Biochemist: Which surface does this minibinder cover on its target, an NtcA-like transcriptional regulator from Cyanidiaceae?

Target: MLIFPKGAHLPINTRGVLVRGLILVYHKRYGCTSLIFNESAIITLASYHYECLTATEIVYQKPSFLHFYQREKDMLQWLSVMNNKQTRSRLASFVILLAYYYAQESPKGLYIPWRLSQASLARILGTSRAAIGQVLGDWKKQAWLLNYKQGWCLTNPLALSG

Starting binder: DDAEKIIDLLREGGIRDPKVYEIAEAVIESDGLRELFFDAFMLYQKLRKRAKSESGRKNINKVFKLLFEIILKDKDMKKAQRRLIRTMIKSLK

Structural biologist: A largely helical face and its adjoining loops, with hydrophobic side chains bordered by polar ones. The binder lays helices 3 and 5 across it. Every structure and outcome here is computed, not measured.

Biochemist: Is the E35Q mutant worse at binding than our template, the starting binder?

Structural biologist: Yes, it is predicted to be worse. E35, on helix 3, only grazes target K73 and Y100, while glutamine hydrogen-bonds to target Y69. Losing the negative charge near that lysine may cost more than the bond returns.

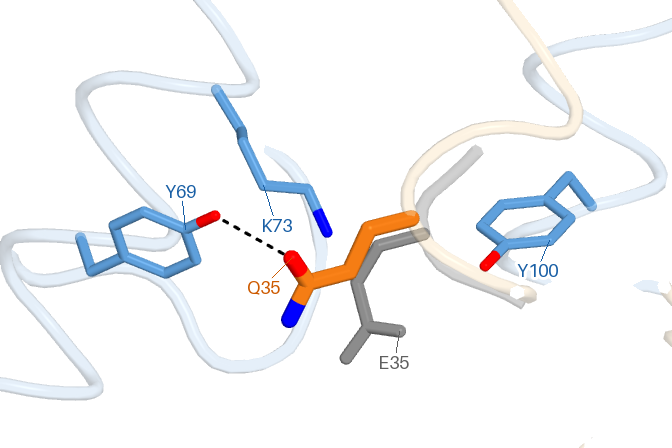
E35Q, with the old side chain gray, the new one orange, and target Y69, K73 and Y100 blue. Here and below, any dashes link polar atoms that lie close in one sampled model; the text follows the consensus of the predictions, so the two can differ.

Biochemist: How would G32N change the interaction?

Structural biologist: It is predicted to strengthen it, and this mutant becomes the template. Neither residue at this loop position keeps a target contact, but binder E35 gains a salt bridge to target K73, so the benefit may be indirect.

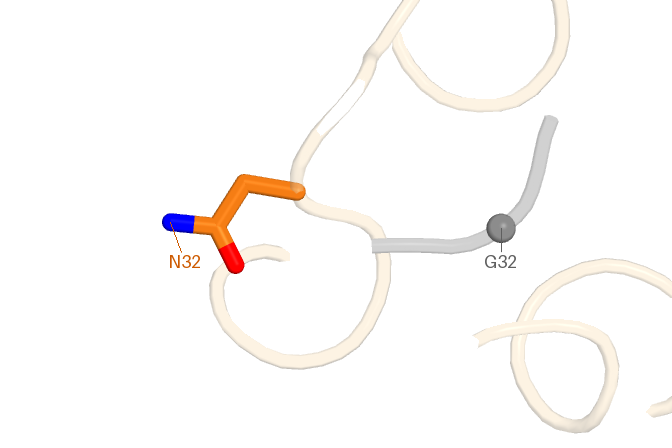
G32N, with the old binder laid onto the new pose and no target residue close enough to draw.

Biochemist: What is the expected affinity change for F38A?

Structural biologist: A predicted decrease. F38, on helix 3, lies against target Q77, V81, I96 and L97. Alanine reaches only Q77, presumably leaving the hydrophobic patch poorly covered.

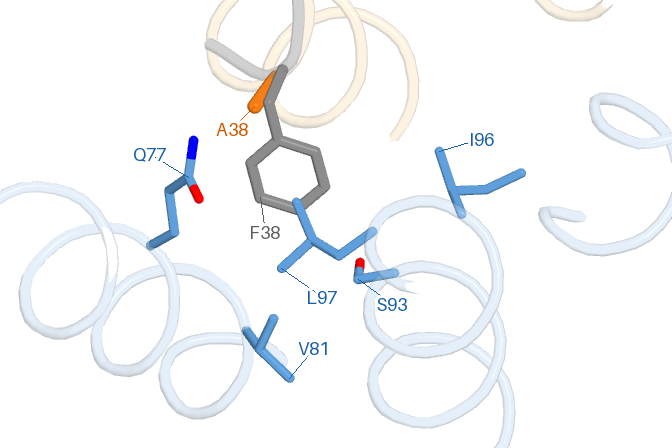
F38A with target Q77, V81, S93, I96 and L97.

Biochemist: Does combining F37W, F41H and I85L help or hurt?

Structural biologist: It hurts predicted binding badly. On helix 3, tryptophan adds contact with target L97 and a hydrogen bond to Y100, but histidine loses target S93 and L158. Binder F38 also loses target V81 and I96, perhaps through crowding. On helix 5, position 85 gives up a faint contact with target Y100. No single substitution can take the blame.

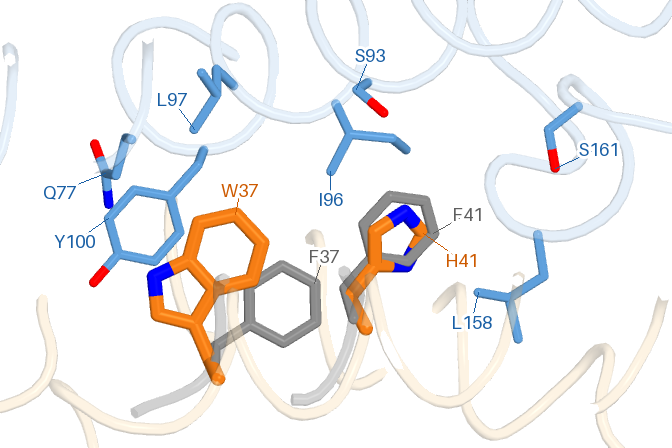
F37W and F41H with target residues including S93, I96, L97, Y100 and L158.

Biochemist: Is the mutant with A80H, M88Q and S91I worse than the template?

Structural biologist: Yes, far worse in the prediction. Along helix 5, histidine gains hydrogen bonds to the target backbone at A99, Y100 and A103, and isoleucine keeps serine's contact with target L158. Glutamine loses methionine's packing against target I96 and P157. Bulk at 80 or polarity at 88 could be responsible.

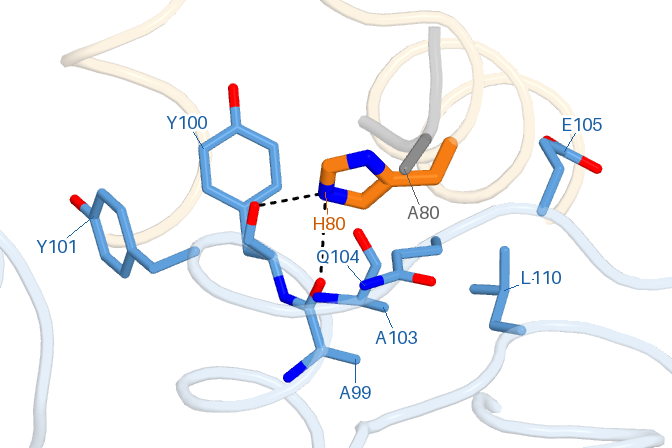
A80H with target residues including A99, Y100, A103 and Q104.

Biochemist: How would R83Y affect the interaction?

Structural biologist: It is expected to weaken it. R83, on helix 5, forms a salt bridge with target E105 and a hydrogen bond to the backbone of S106. Tyrosine still rests against that loop but makes neither bond, suggesting that packing cannot replace them.

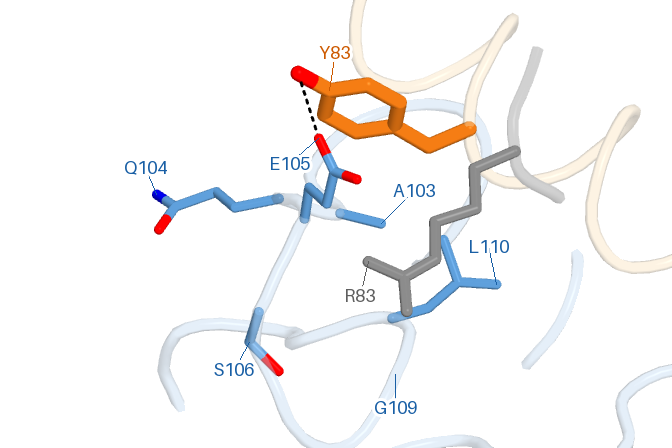
R83Y with target residues including Q104, E105, S106 and L110.

Biochemist: What affinity change is expected for F37I?

Structural biologist: A computed decrease. F37 spans target I96 and Y100, whereas isoleucine touches only Y100. The shorter, branched side chain probably cannot bridge them.

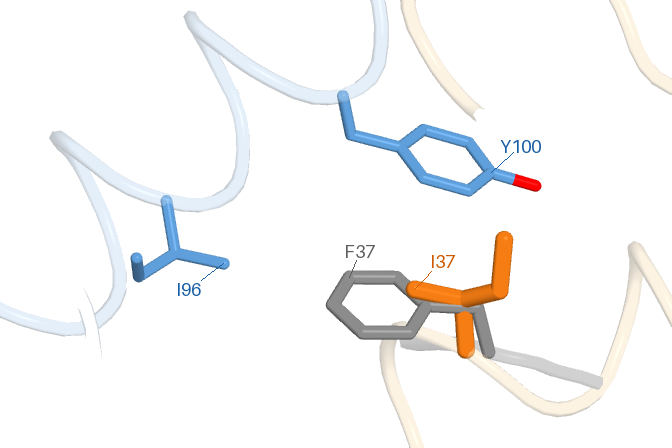
F37I with target I96 and Y100.

Biochemist: Does F41Q help or hurt?

Structural biologist: It hurts, by the prediction. F41 meets target S93, I96 and L158, and glutamine retains only I96. A flexible polar amide seems a poor replacement for a ring on this mostly nonpolar surface.

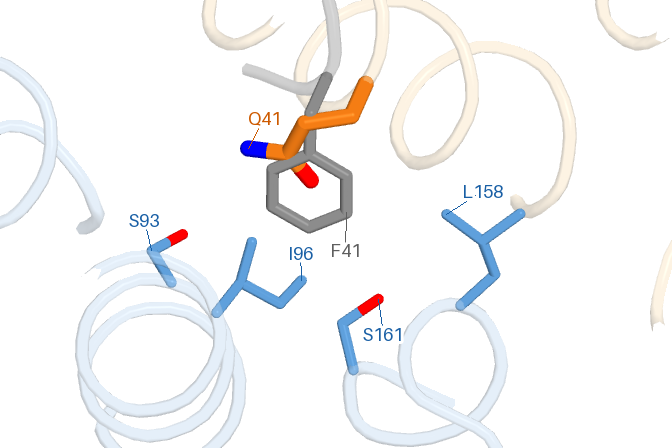
F41Q with target S93, I96, L158 and S161.

Biochemist: Is F38R worse at binding than the template?

Structural biologist: Yes, it is predicted to be much worse. Arginine gains a salt bridge to target D74 and a hydrogen bond to Y101, but abandons V81 and I96 and brings its positive charge near target K73. Lost hydrophobic packing and repulsion plausibly outweigh the new bonds.

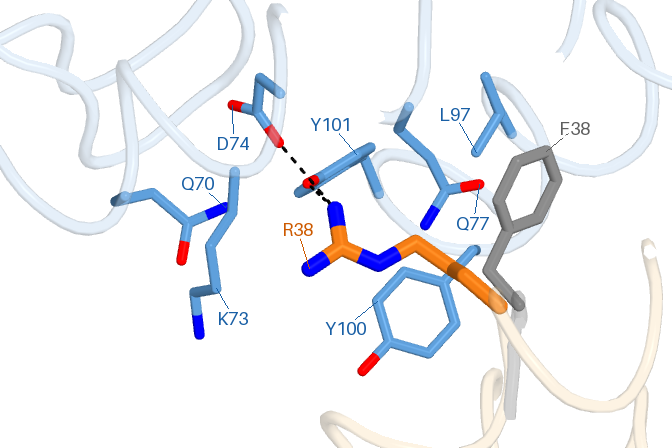
F38R with target residues including K73, D74, L97 and Y101.

Biochemist: How would T87M, M88L and L92M together change the interaction?

Structural biologist: They are predicted to strengthen it, and all three join G32N in the template. On helix 5, T87 touches only target P157, while methionine also reaches L110 and T155. Leucine at 88 keeps target P157 and L158 but loses I96, and methionine at 92, just past the helix, loosens the contact with L158. Binder R48 now meets L158, and binder R83 gains a hydrogen bond to the backbone of target G109. The longer reach at 87 is an attractive explanation, but no mutant isolates it.

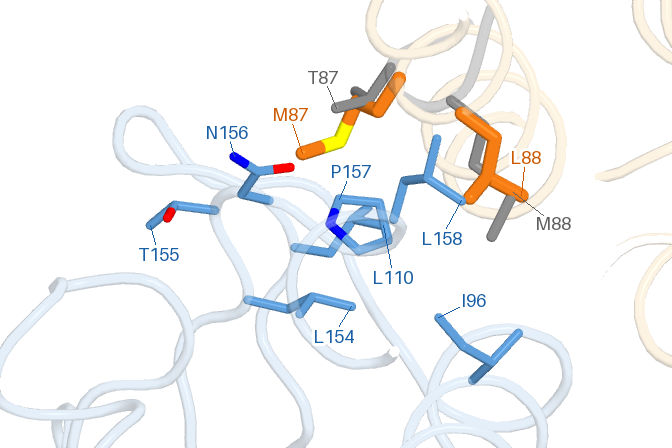
T87M and M88L with target residues including L110, T155, P157 and L158.

Biochemist: What is the expected affinity change for F41Y with Q45L and R48F?

Structural biologist: None to speak of is predicted, so the template stays. Along helix 3, tyrosine keeps target I96 but loses S93, leucine touches target S161 without glutamine's hydrogen bond, and phenylalanine loses arginine's contact with target L158. Those contacts appear dispensable, at least in this combination.

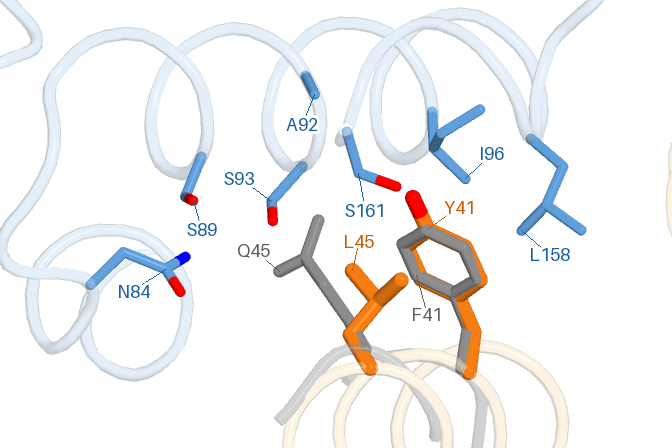
Q45L and F41Y with target residues including S93, I96 and S161.

Biochemist: Do Y44V, A80L and Q81Y together help or hurt?

Structural biologist: They hurt severely in the prediction. In the template, binder Y44 rests on target L158, A80 meets target Q104, and Q81 hydrogen-bonds to the backbone of target Y100. The mutant cannot be placed reliably on the target, so there are no new contacts to explain the loss.

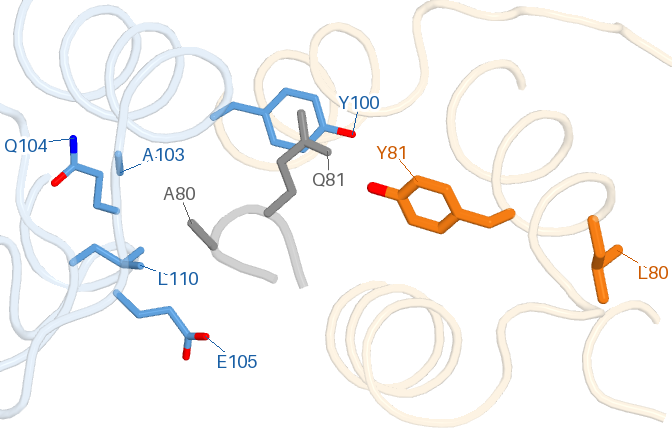
A80L and Q81Y laid onto the earlier design's pose, with target residues including Y100 and Q104.

Biochemist: Is K79R worse than the template?

Structural biologist: No, their predicted binding is comparable, and lysine stays. Both side chains lean from helix 5 against target E105, as suits an exchange that preserves a long, positively charged residue.

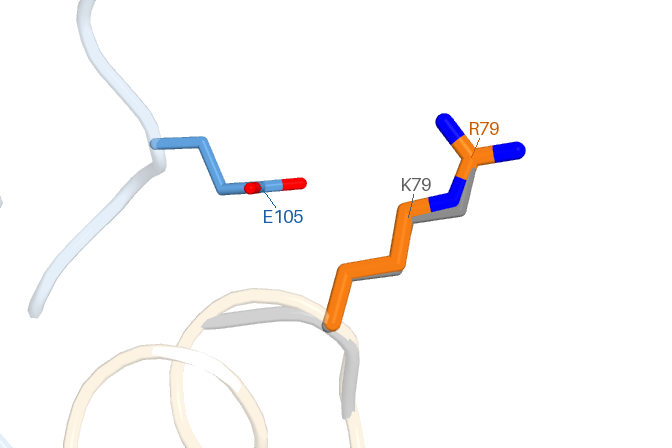
K79R with target E105.

Biochemist: How would I6V change the interaction?

Structural biologist: The prediction suggests it wouldn't, so isoleucine stays. This position is on helix 1, where neither residue makes a lasting target contact.

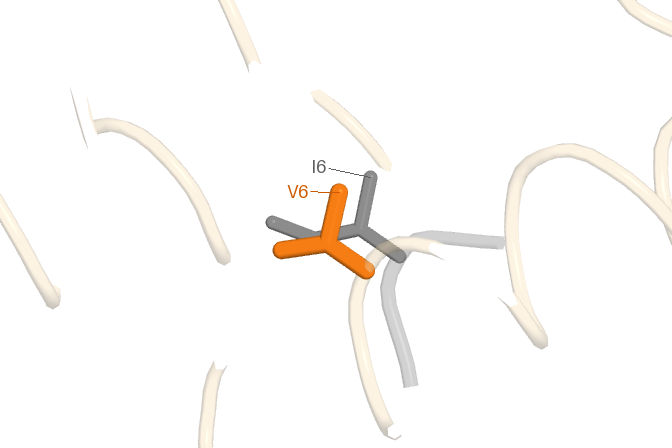
I6V, with no target residue near enough to draw.

Biochemist: What affinity change is expected for A80L alone?

Structural biologist: A predicted decrease. Leucine adds target A103 and E105 to alanine's contact with Q104, but binder F38, R48 and K79 lose target I96, L158 and E105, respectively. The extra bulk may nudge the binder out of its seat, so more local contact need not mean a better interface.

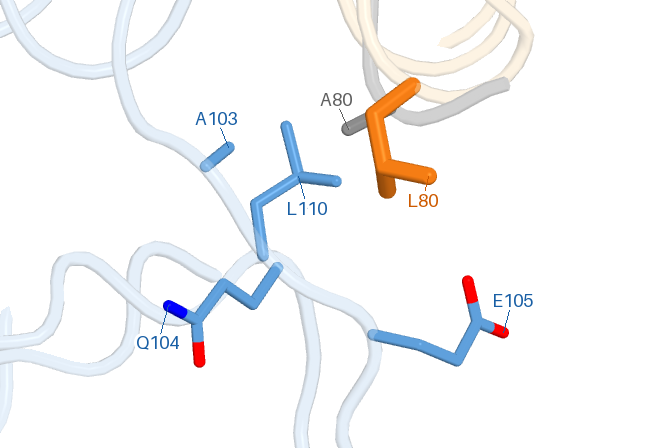
A80L with target A103, Q104, E105 and L110.

Biochemist: Does the combination of R48H, A80V and L84S help or hurt?

Structural biologist: It greatly hurts modelled binding. In the template, R48 touches target L158 and A80 touches target Q104, while L84, on helix 5, nestles among target I96, A99, Y100, L110 and P157. Small, polar serine would probably fill that site poorly, and valine may crowd position 80. With no trustworthy arrangement for this complex, both ideas remain conjecture.

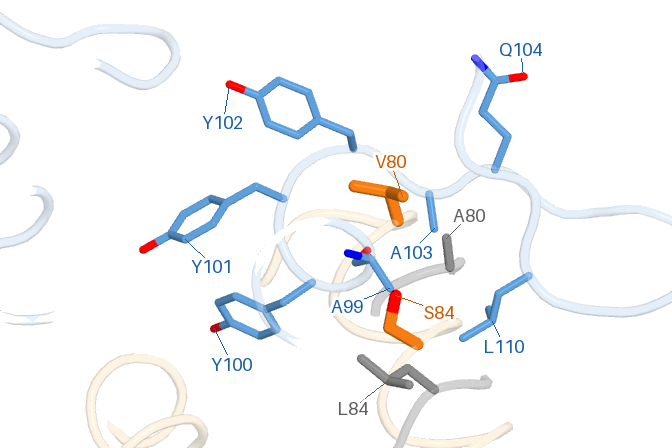
L84S and A80V with target residues including A99, Y100, Q104 and L110.

Biochemist: Is the mutant with K49N, S53T and S91G worse than the template?

Structural biologist: No, they are comparable in the prediction, and the template is unchanged. Asparagine loses lysine's hydrogen bonds to target Q86 and S89, glycine only brushes target L158 where serine packs, and loop position 53 has no stable contact either way. These interactions seem to contribute little, perhaps because water competes for the polar ones.

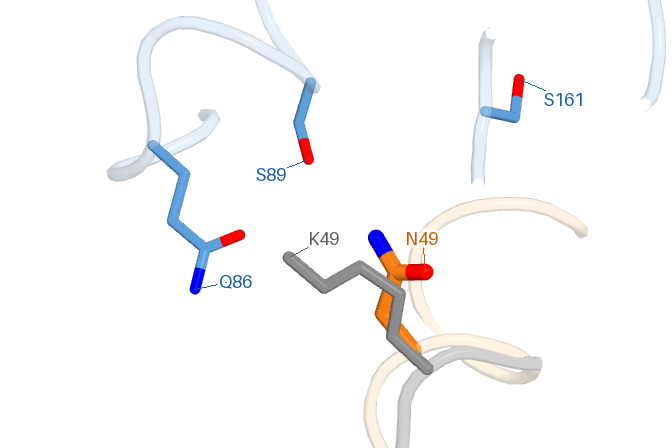
K49N with target Q86, S89 and S161.

Biochemist: How would F41Y alone change the interaction?

Structural biologist: It is expected to leave it about the same, so phenylalanine stays. Tyrosine keeps target I96 and loses S93. Glutamine also keeps only I96 yet fares worse on the earlier template, suggesting that a large aromatic ring matters more than touching S93.

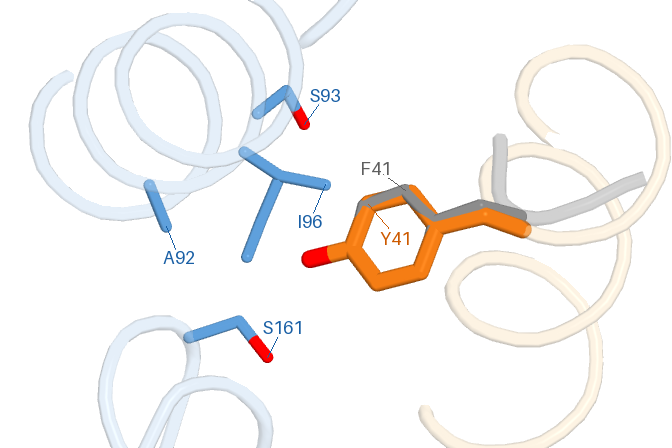
F41Y with target A92, S93, I96 and S161.

Biochemist: Which design comes out best overall?

Structural biologist: The one carrying G32N, T87M, M88L and L92M. It is predicted to bind better than the start, with a confidently modelled interface.

Final binder: DDAEKIIDLLREGGIRDPKVYEIAEAVIESDNLRELFFDAFMLYQKLRKRAKSESGRKNINKVFKLLFEIILKDKDMKKAQRRLIRMLIKSMK

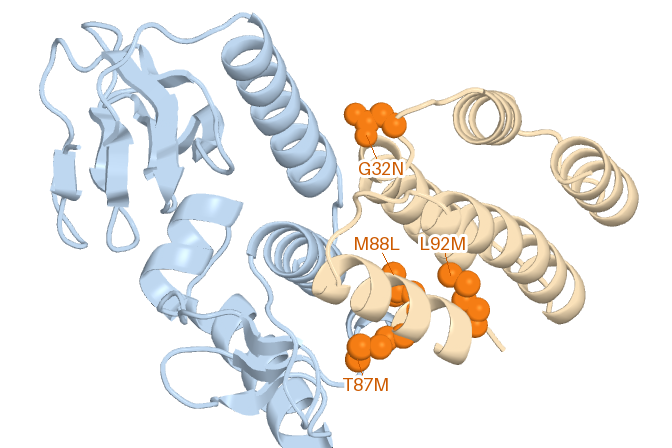
The final complex, with the target pale blue, the binder pale orange and side chains that differ from the start as orange spheres.

Biochemist: What does this target want from a binder?

Structural biologist: The predictions favor hydrophobic cover around target I96, L97 and Y100, with phenylalanine at binder positions 37 and 38 and phenylalanine or tyrosine at 41. They also favor complementary charges, with binder E35 facing target K73 and R83 facing target E105. Asparagine is preferred to glycine at 32, despite lying off the interface.

On helix 5, the favored design keeps alanine at 80 and sets L84, M87 and L88 against the patch around target L110 and P157, though the evidence for those three comes only from combined substitutions. Binder positions 45, 49, 79 and 91 look more tolerant. The changes to avoid are removing the rings at 37, 38 or 41, putting positive charge at 38, neutralizing 35 or 83, and adding bulk at 80.